User: The target is an acyl carrier protein from Actinomycetes.

Target sequence: MRELTQQVAELVARNARAGTGDDGADLDTPLRDRGVDSLTVAGVIVDIERTFGVRFPAALITADTFTSVRSVAAAVEELTRREQDA

Starting minibinder: MSEEELRRRAKREALYRRYREARKAYQRILEDLRRQAEEGDEDAKEAYEFILKALKKGRREFLRELEEI

Structure prediction before any mutation:
Amino acid sequence: MRELTQQVAELVARNARAGTGDDGADLDTPLRDRGVDSLTVAGVIVDIERTFGVRFPAALITADTFTSVRSVAAAVEELTRREQDA
Amino acid sequence: MSEEELRRRAKREALYRRYREARKAYQRILEDLRRQAEEGDEDAKEAYEFILKALKKGRREFLRELEEI
């Protein structure tokens, strides 16, 4: 959780608009408040799939999943767990 | 060229770059979801609508931001 969550936070920051202050931002801060707007959400998805070697299933491509770093990290954790068990 | 003009030019170039990259990611995802939805996947149908809505909103925000530069 901690390492994966940190990686997700870094991916979100990489896709965020420049100049967004995220020191002290927590896992529950809405992604749009971290500088991830409608334009950048797909970049986050692609970066996650590339970084973790997974593919987001359609069922997880929802607004709930992309609410915060916490929700994204939970989805990625589930996907990587499924890859290890396969 | 003034420092202000150089800064404005760099902001426009960065915005276009982000838009082009985002559009590529969106198009790939939409294509995959569209195929799955055509096969009857209800989750893919809902995901397609979510992604398409996000892309349309993002394009409008990009154009608005570009005008403000």

Model: All the structures and binding effects discussed here are predicted by computation, not measured.

User: What does G58A do? The binder's Gly58, in helix 2, only grazes the target's Ser38 and Leu39.

Model: Predicted affinity is essentially unchanged. The new methyl group packs against both residues, but the binder's Tyr26 loses contact with Leu39 and its Ile29 with the target's Ala42. The gains and losses may cancel. The starting design remains the template.

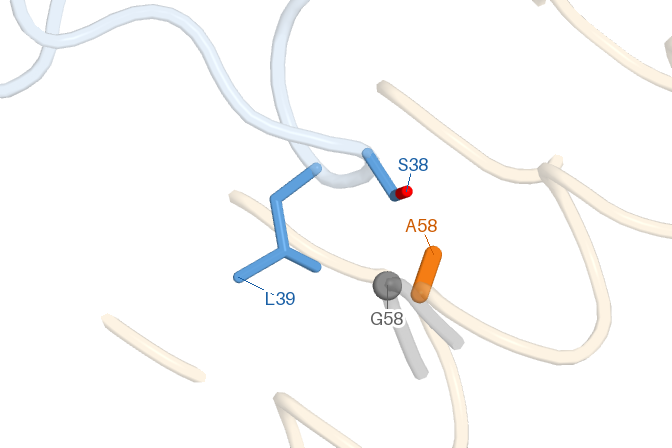
G58A beside the target's Ser38 and Leu39, with the old side chain in gray, the new one in orange and target residues in blue. Only one of the repeated predictions is pictured each time, with dashes for its possible hydrogen bonds; the discussion ignores those that don't recur across predictions.

User: And A25D? Ala25, in the binder's helix 1, rests against the target's Ala42 and Val46.

Model: Predicted affinity rises, and this mutant becomes the template. Asp25 keeps both contacts, while the binder's Glu61 gains a hydrogen bond to the backbone of the target's Ser38. A carboxylate is not an obvious partner for nonpolar residues, so the benefit may come from a small shift in how the binder sits.

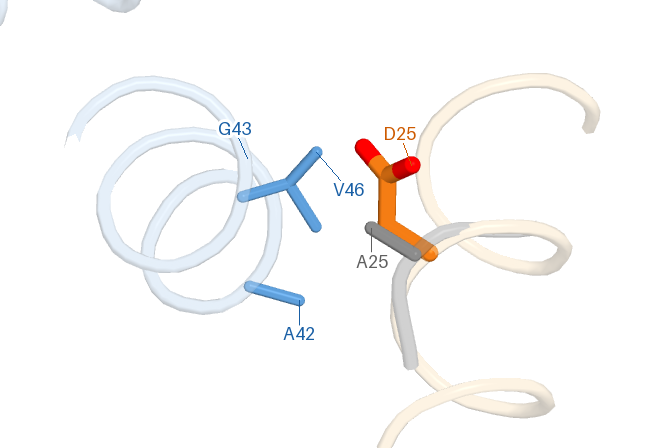
A25D with the target's Ala42, Gly43 and Val46.

User: What about E13V/K57R/G58A? The binder's Glu13 has no stable partner on the target, Lys57 lies against the target's Ser38, and Gly58 skims Ser38 and Leu39.

Model: Here predicted affinity falls, so the template stays. Val13 makes no lasting contact, Arg57 still meets Ser38, and Ala58 packs on Ser38 and Leu39. The binder's Tyr26 trades Leu39 for the target's Ser38 and Val41. Its Glu61 loses the new hydrogen bond, and its Arg18 loses a salt bridge to the target's Asp37. Those polar losses may explain the drop. G58A was neutral earlier, which casts suspicion on the other substitutions without singling one out.

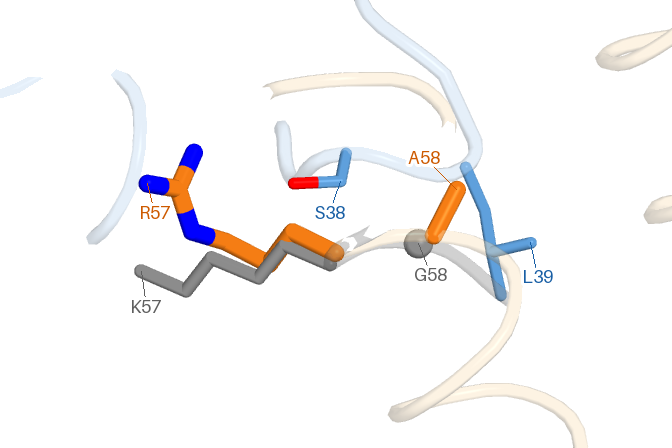
G58A and K57R next to the target's Ser38 and Leu39.

User: How does E21K/D43Y/E61I fare? On the binder, Glu21 has no steady contact and Asp43 packs on the target's Ala58 and Ala59. Glu61 bonds to the Ser38 backbone and sits near the target's Asp37, also negative.

Model: Predicted affinity rises sharply, making this the new template. Lys21 just brushes the target's Gly43, Tyr43 lies on the two alanines, and the binder's Ile61 packs against Asp37 and Leu39. The binder's Tyr26 again shifts from Leu39 to Ser38 and Val41, and its Arg18 gives up the bridge to Asp37. Plausibly, isoleucine relieves charge repulsion while covering a greasy leucine, and the tyrosine ring suits the alanines better than a carboxylate. The credit belongs to the substitutions as a group.

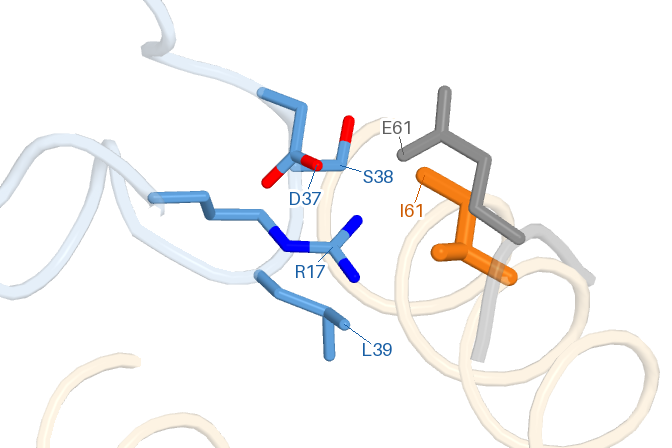
E61I among the target's Arg17, Asp37, Ser38 and Leu39.

User: What happens with Y26F? The binder's Tyr26 packs on the target's Ser38, Val41 and Ala42, and hydrogen-bonds to the Ser38 backbone.

Model: Predicted affinity falls. Phe26 keeps Val41 and Ala42 but loses both the bond and the packing at Ser38. The binder's Arg28 also ends up near the target's like-charged Arg50. Since only a hydroxyl is removed, that group probably anchors the ring. The template keeps tyrosine.

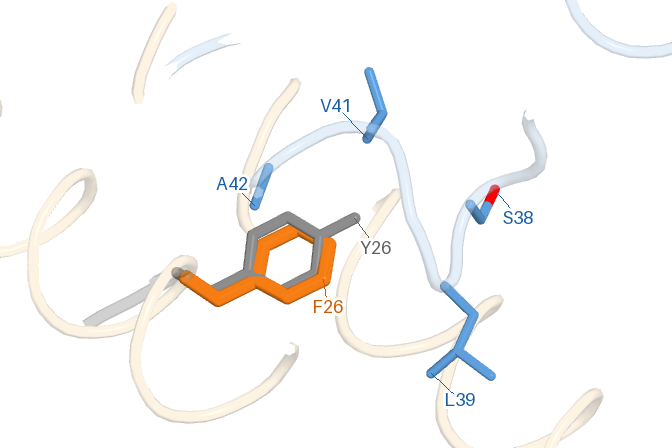
Y26F with the target's Ser38, Leu39, Val41 and Ala42.

User: And D25L/Y43F? The binder's Asp25 touches the target's Ala42 and Val46, and its Tyr43 covers Ala58 and Ala59.

Model: The pair makes predicted affinity fall, and neither is kept. Leu25 adds the target's Ile45 to its contacts, but the binder's Ile29 loses Ile45 and Ala42, and Phe43 has no stable contact. New polar links from the binder's Arg18 to the target's Asp37 and Thr40 do not make up for it. Leucine may displace its neighbor, or position 43 may need its hydroxyl.

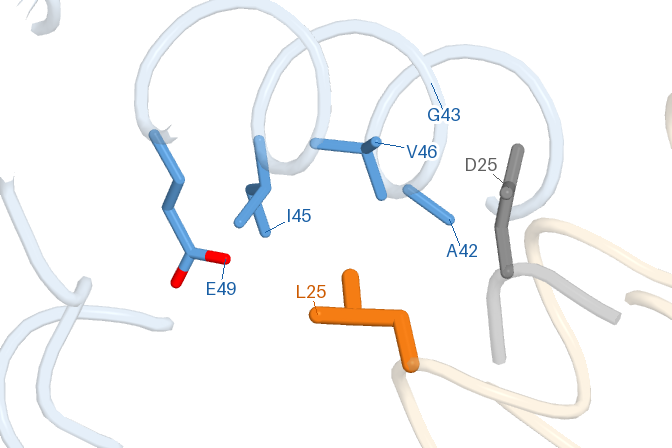
D25L facing the target's Ala42, Gly43, Ile45, Val46 and Glu49.

User: What does A22Y do? The binder's Ala22 sits against the target's Leu39.

Model: Predicted affinity falls steeply, leaving the template as it is. Tyr22 hydrogen-bonds to the target's Asn15, including its backbone, and packs on Leu39, Thr40 and Gly43. However, the binder's Tyr26 loses its packing on Ser38. The large ring probably disturbs a close fit that alanine allows, at a cost the added contacts cannot repay.

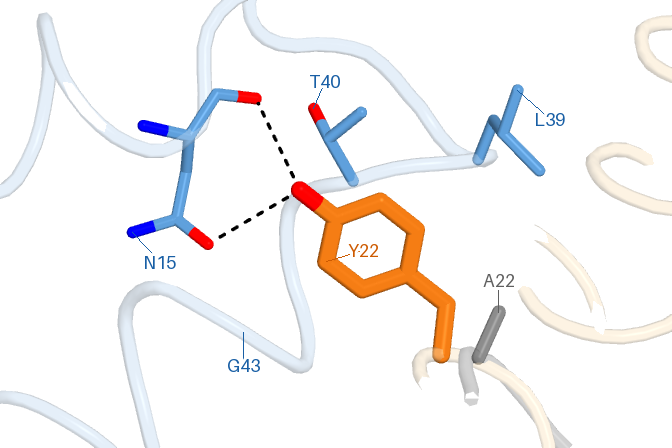
A22Y with the target's Asn15, Leu39, Thr40 and Gly43.

User: How about Y43V? The binder's Tyr43 lies over the target's Ala58 and Ala59.

Model: With valine, predicted affinity falls, so tyrosine stays. Val43 still reaches both alanines, but the binder's Gln36 loses a hydrogen bond to the backbone of the target's Ala58. A short, branched side chain likely covers this loop less well, and it is also less suited to a helix.

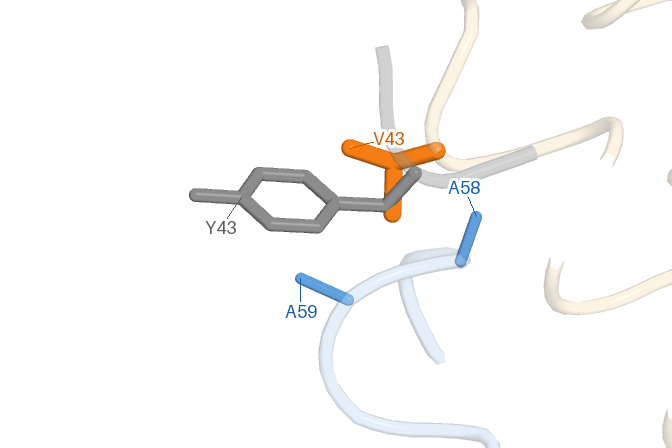
Y43V beside the target's Ala58 and Ala59.

User: And R18Q? The binder's Arg18 packs on the target's Leu39 and Arg17, with the two positive charges close together.

Model: Predicted affinity holds about level. Gln18 only lightly touches Arg17, Leu39 and the target's Thr40. It removes the repulsion but also most of the packing, which may be an even trade. The template retains Arg18.

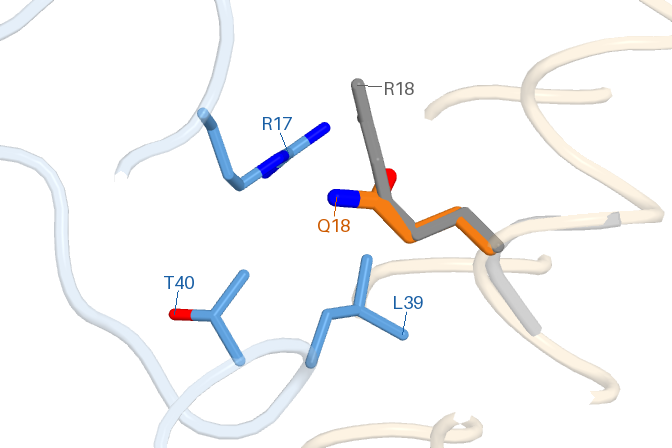
R18Q near the target's Arg17, Leu39 and Thr40.

User: What about Q36F? The binder's Gln36 hydrogen-bonds to the backbone of the target's Ala58.

Model: There is no real change in predicted affinity, and the template is unaltered. Phe36 cannot form that bond and merely grazes the target's Phe56 and Ala58. Either the bond is worth little, or the light nonpolar contact replaces its contribution.

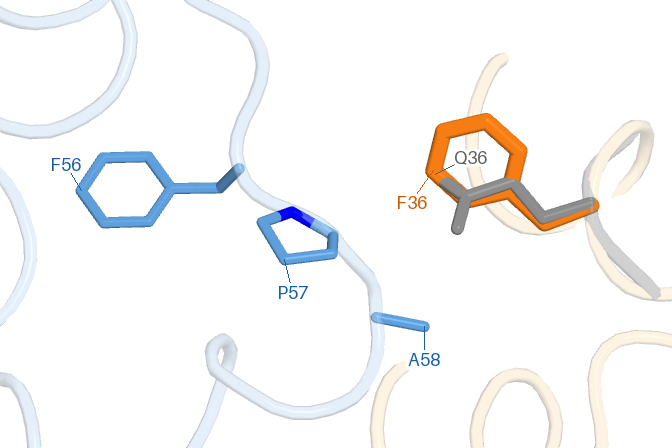
Q36F with the target's Phe56, Pro57 and Ala58.

User: How does D25R/I61A turn out? The binder's Asp25 meets the target's Ala42 and Val46, while its Ile61 packs on Asp37 and Leu39.

Model: Predicted affinity falls a long way, and the mutant is set aside. Arg25 keeps its position's contacts and adds the target's Gly43, but Ala61 no longer holds any steady contact. Losing the isoleucine's packing is a plausible cause, though a long, positive side chain at 25 could also contribute.

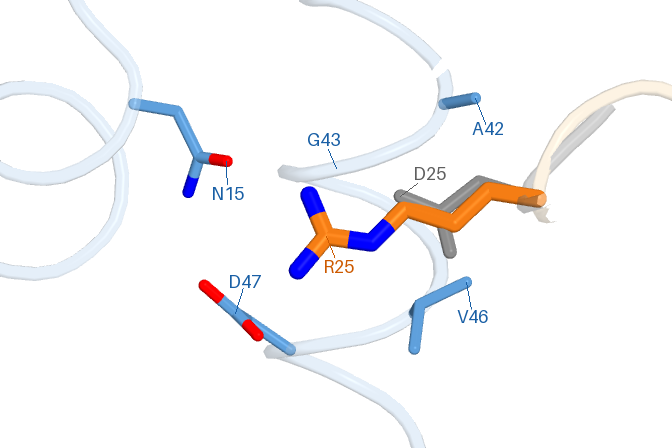
D25R with the target's Asn15, Ala42, Gly43, Val46 and Asp47.

User: What of R18M/K21P/Y26R? The binder's Arg18 contacts the target's Arg17 and Leu39, and Lys21 skims Gly43. Tyr26 bonds to Ser38 and packs there and on Val41 and Ala42.

Model: Predicted affinity falls heavily, so the template stands. The mutant has no reliably modelled binding position, leaving no new contacts to read. Proline tends to break a helix, and arginine replaces a well-fitted ring with a flexible charge. Either could be responsible.

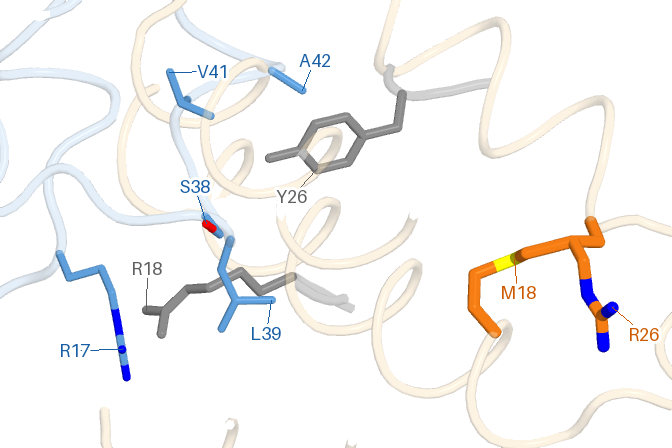
R18M and Y26R, overlaid on the template's pose, with the target's Arg17, Ser38, Leu39, Val41 and Ala42.

User: And Q36A/A54N/E65W? The binder's Gln36 bonds to the backbone of the target's Ala58, Ala54 lightly touches Ser38, and Glu65 forms a salt bridge with Arg17.

Model: This brings a large fall in predicted affinity, and nothing is carried forward. How the mutant would dock is uncertain, so any explanation is tentative. Gln36 was replaceable earlier, which points more toward crowding by Asn54 or the loss of the salt bridge.

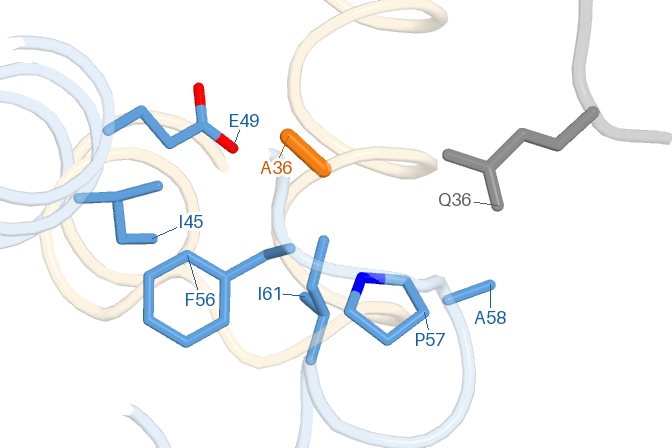
Q36A, superimposed on the template's pose, with the target's Ile45, Glu49, Phe56, Pro57, Ala58 and Ile61.

User: What does D41R/A47V do? Asp41, in the binder's loop, just reaches the target's Ala58. The binder's Ala47 packs on the target's Ala58 and Ile61.

Model: Predicted affinity falls markedly, and both are dropped. Arg41 has no stable contact. Val47 keeps both partners, but the binder's Leu33 and Phe50 come away from the target's Ile61. Valine's extra bulk may wedge this hydrophobic cluster apart, although the loop substitution could share the blame.

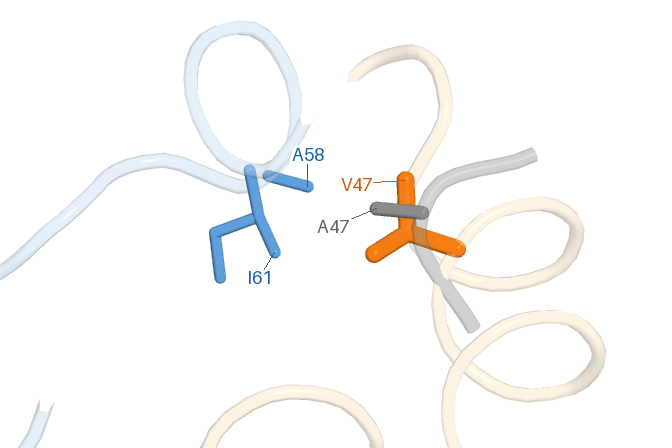
A47V against the target's Ala58 and Ile61.

User: How about A22W/D32A/E65W? The binder's Ala22 touches the target's Leu39, Asp32 lies near the similarly charged Glu49, and Glu65 pairs with Arg17.

Model: Predicted affinity falls, so the template is retained. Both tryptophans pack on Leu39, and Trp22 also bonds to its backbone. Ala32 escapes the repulsion but has no steady partner. The salt bridge is gone, the binder's Tyr26 stops packing on the target's Ser38, and its Gln36 loses the bond to the target's Ala58. The change at Tyr26 echoes A22Y, again suggesting that bulk at 22 disturbs the fit, though it is not isolated here.

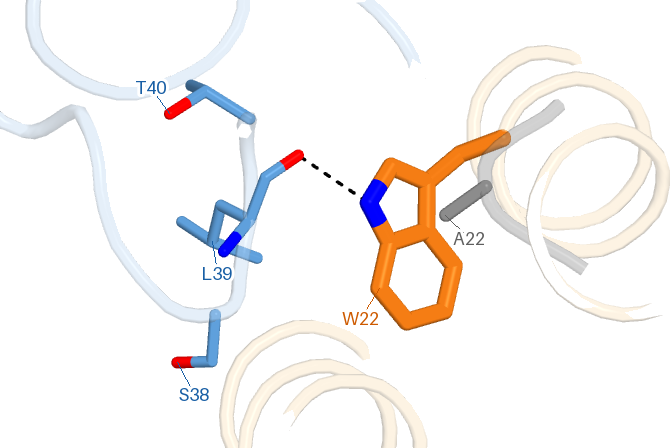
A22W with the target's Ser38, Leu39 and Thr40.

User: And D41L? The binder's Asp41 has only that faint contact with the target's Ala58.

Model: Predicted affinity falls, and aspartate stays. Leu41 makes no lasting contact, and the interface changes do not explain the result. Aspartate often stabilizes turns, so it may shape the binder's loop in a way that neither leucine nor arginine can.

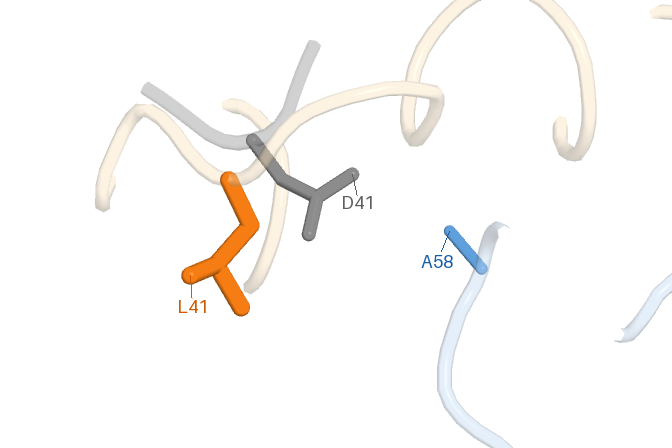
D41L near the target's Ala58.

User: What happens with K57E/G58A? The binder's Lys57 packs on the target's Ser38, and Gly58 grazes Ser38 and Leu39.

Model: Predicted affinity rises, and the mutant becomes the template. Glu57 still lies against Ser38, while the binder's Ala58 packs on Ser38 and Leu39. The binder's Asp32 moves away from the target's Glu49, though its Arg28 nears Arg50. Alanine fills a little space and favors a helix, yet it was neutral alone and part of a weaker prediction alongside Arg57. That suggests Glu57 or the pairing matters, but the templates differ, and the contacts show no clear reason for preferring a negative charge.

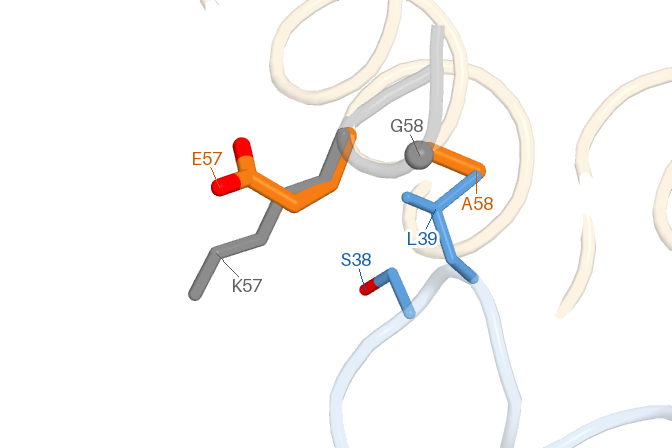
G58A and K57E beside the target's Ser38 and Leu39.

User: Which design is best overall, and what does this target want from a binder?

Model: The best carries E21K/A25D/D43Y/K57E/G58A/E61I. Its predicted affinity is far above the starting design's, and its interface is modelled with confidence.

Final sequence: MSEEELRRRAKREALYRRYRKARKDYQRILEDLRRQAEEGDEYAKEAYEFILKALKEARRIFLRELEEI

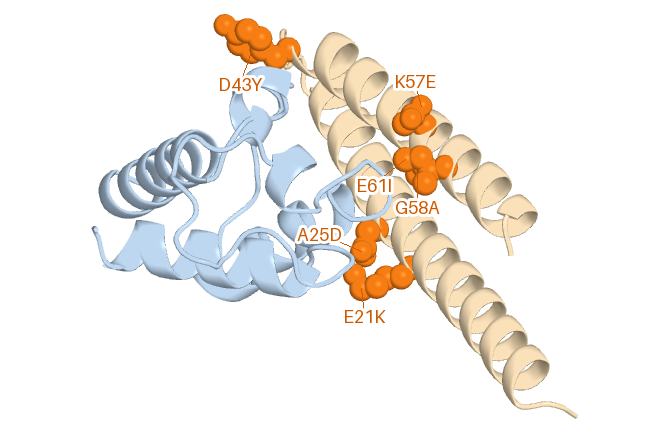
The whole final complex, with the target in pale blue, the binder in pale orange and the side chains that differ from the start as orange spheres.

The predictions favor close coverage of two mostly nonpolar patches. Around the target's Ser38, Leu39, Val41 and Ala42, they favor a binder with tyrosine at 26 for its backbone hydrogen bond, a small alanine at 22, and aspartate over alanine at 25. Isoleucine at 61 and the Glu57/Ala58 pair also fit here, though their support comes from combined substitutions.

At the target's Ala58, Ala59 and Ile61, the predictions favor the binder's Tyr43 and an intact cluster of Leu33, Ala47, Phe50 and Ile51, with Asp41 kept in the loop. The binder's Ile29 covers the target's Ala42 and Ile45, and salt bridges join its Asp32 and Glu65 to the target's Arg55 and Arg17, respectively. Binder positions 18 and 36 appear more tolerant.

The predictions argue against large rings at 22 and losing the hydroxyl at 26. Less certainly, they disfavor bulk at 25 or 47, proline within helix 1, and a negative charge at 61 beside the target's Asp37. Added contacts tend not to help when they push neighboring side chains off the target.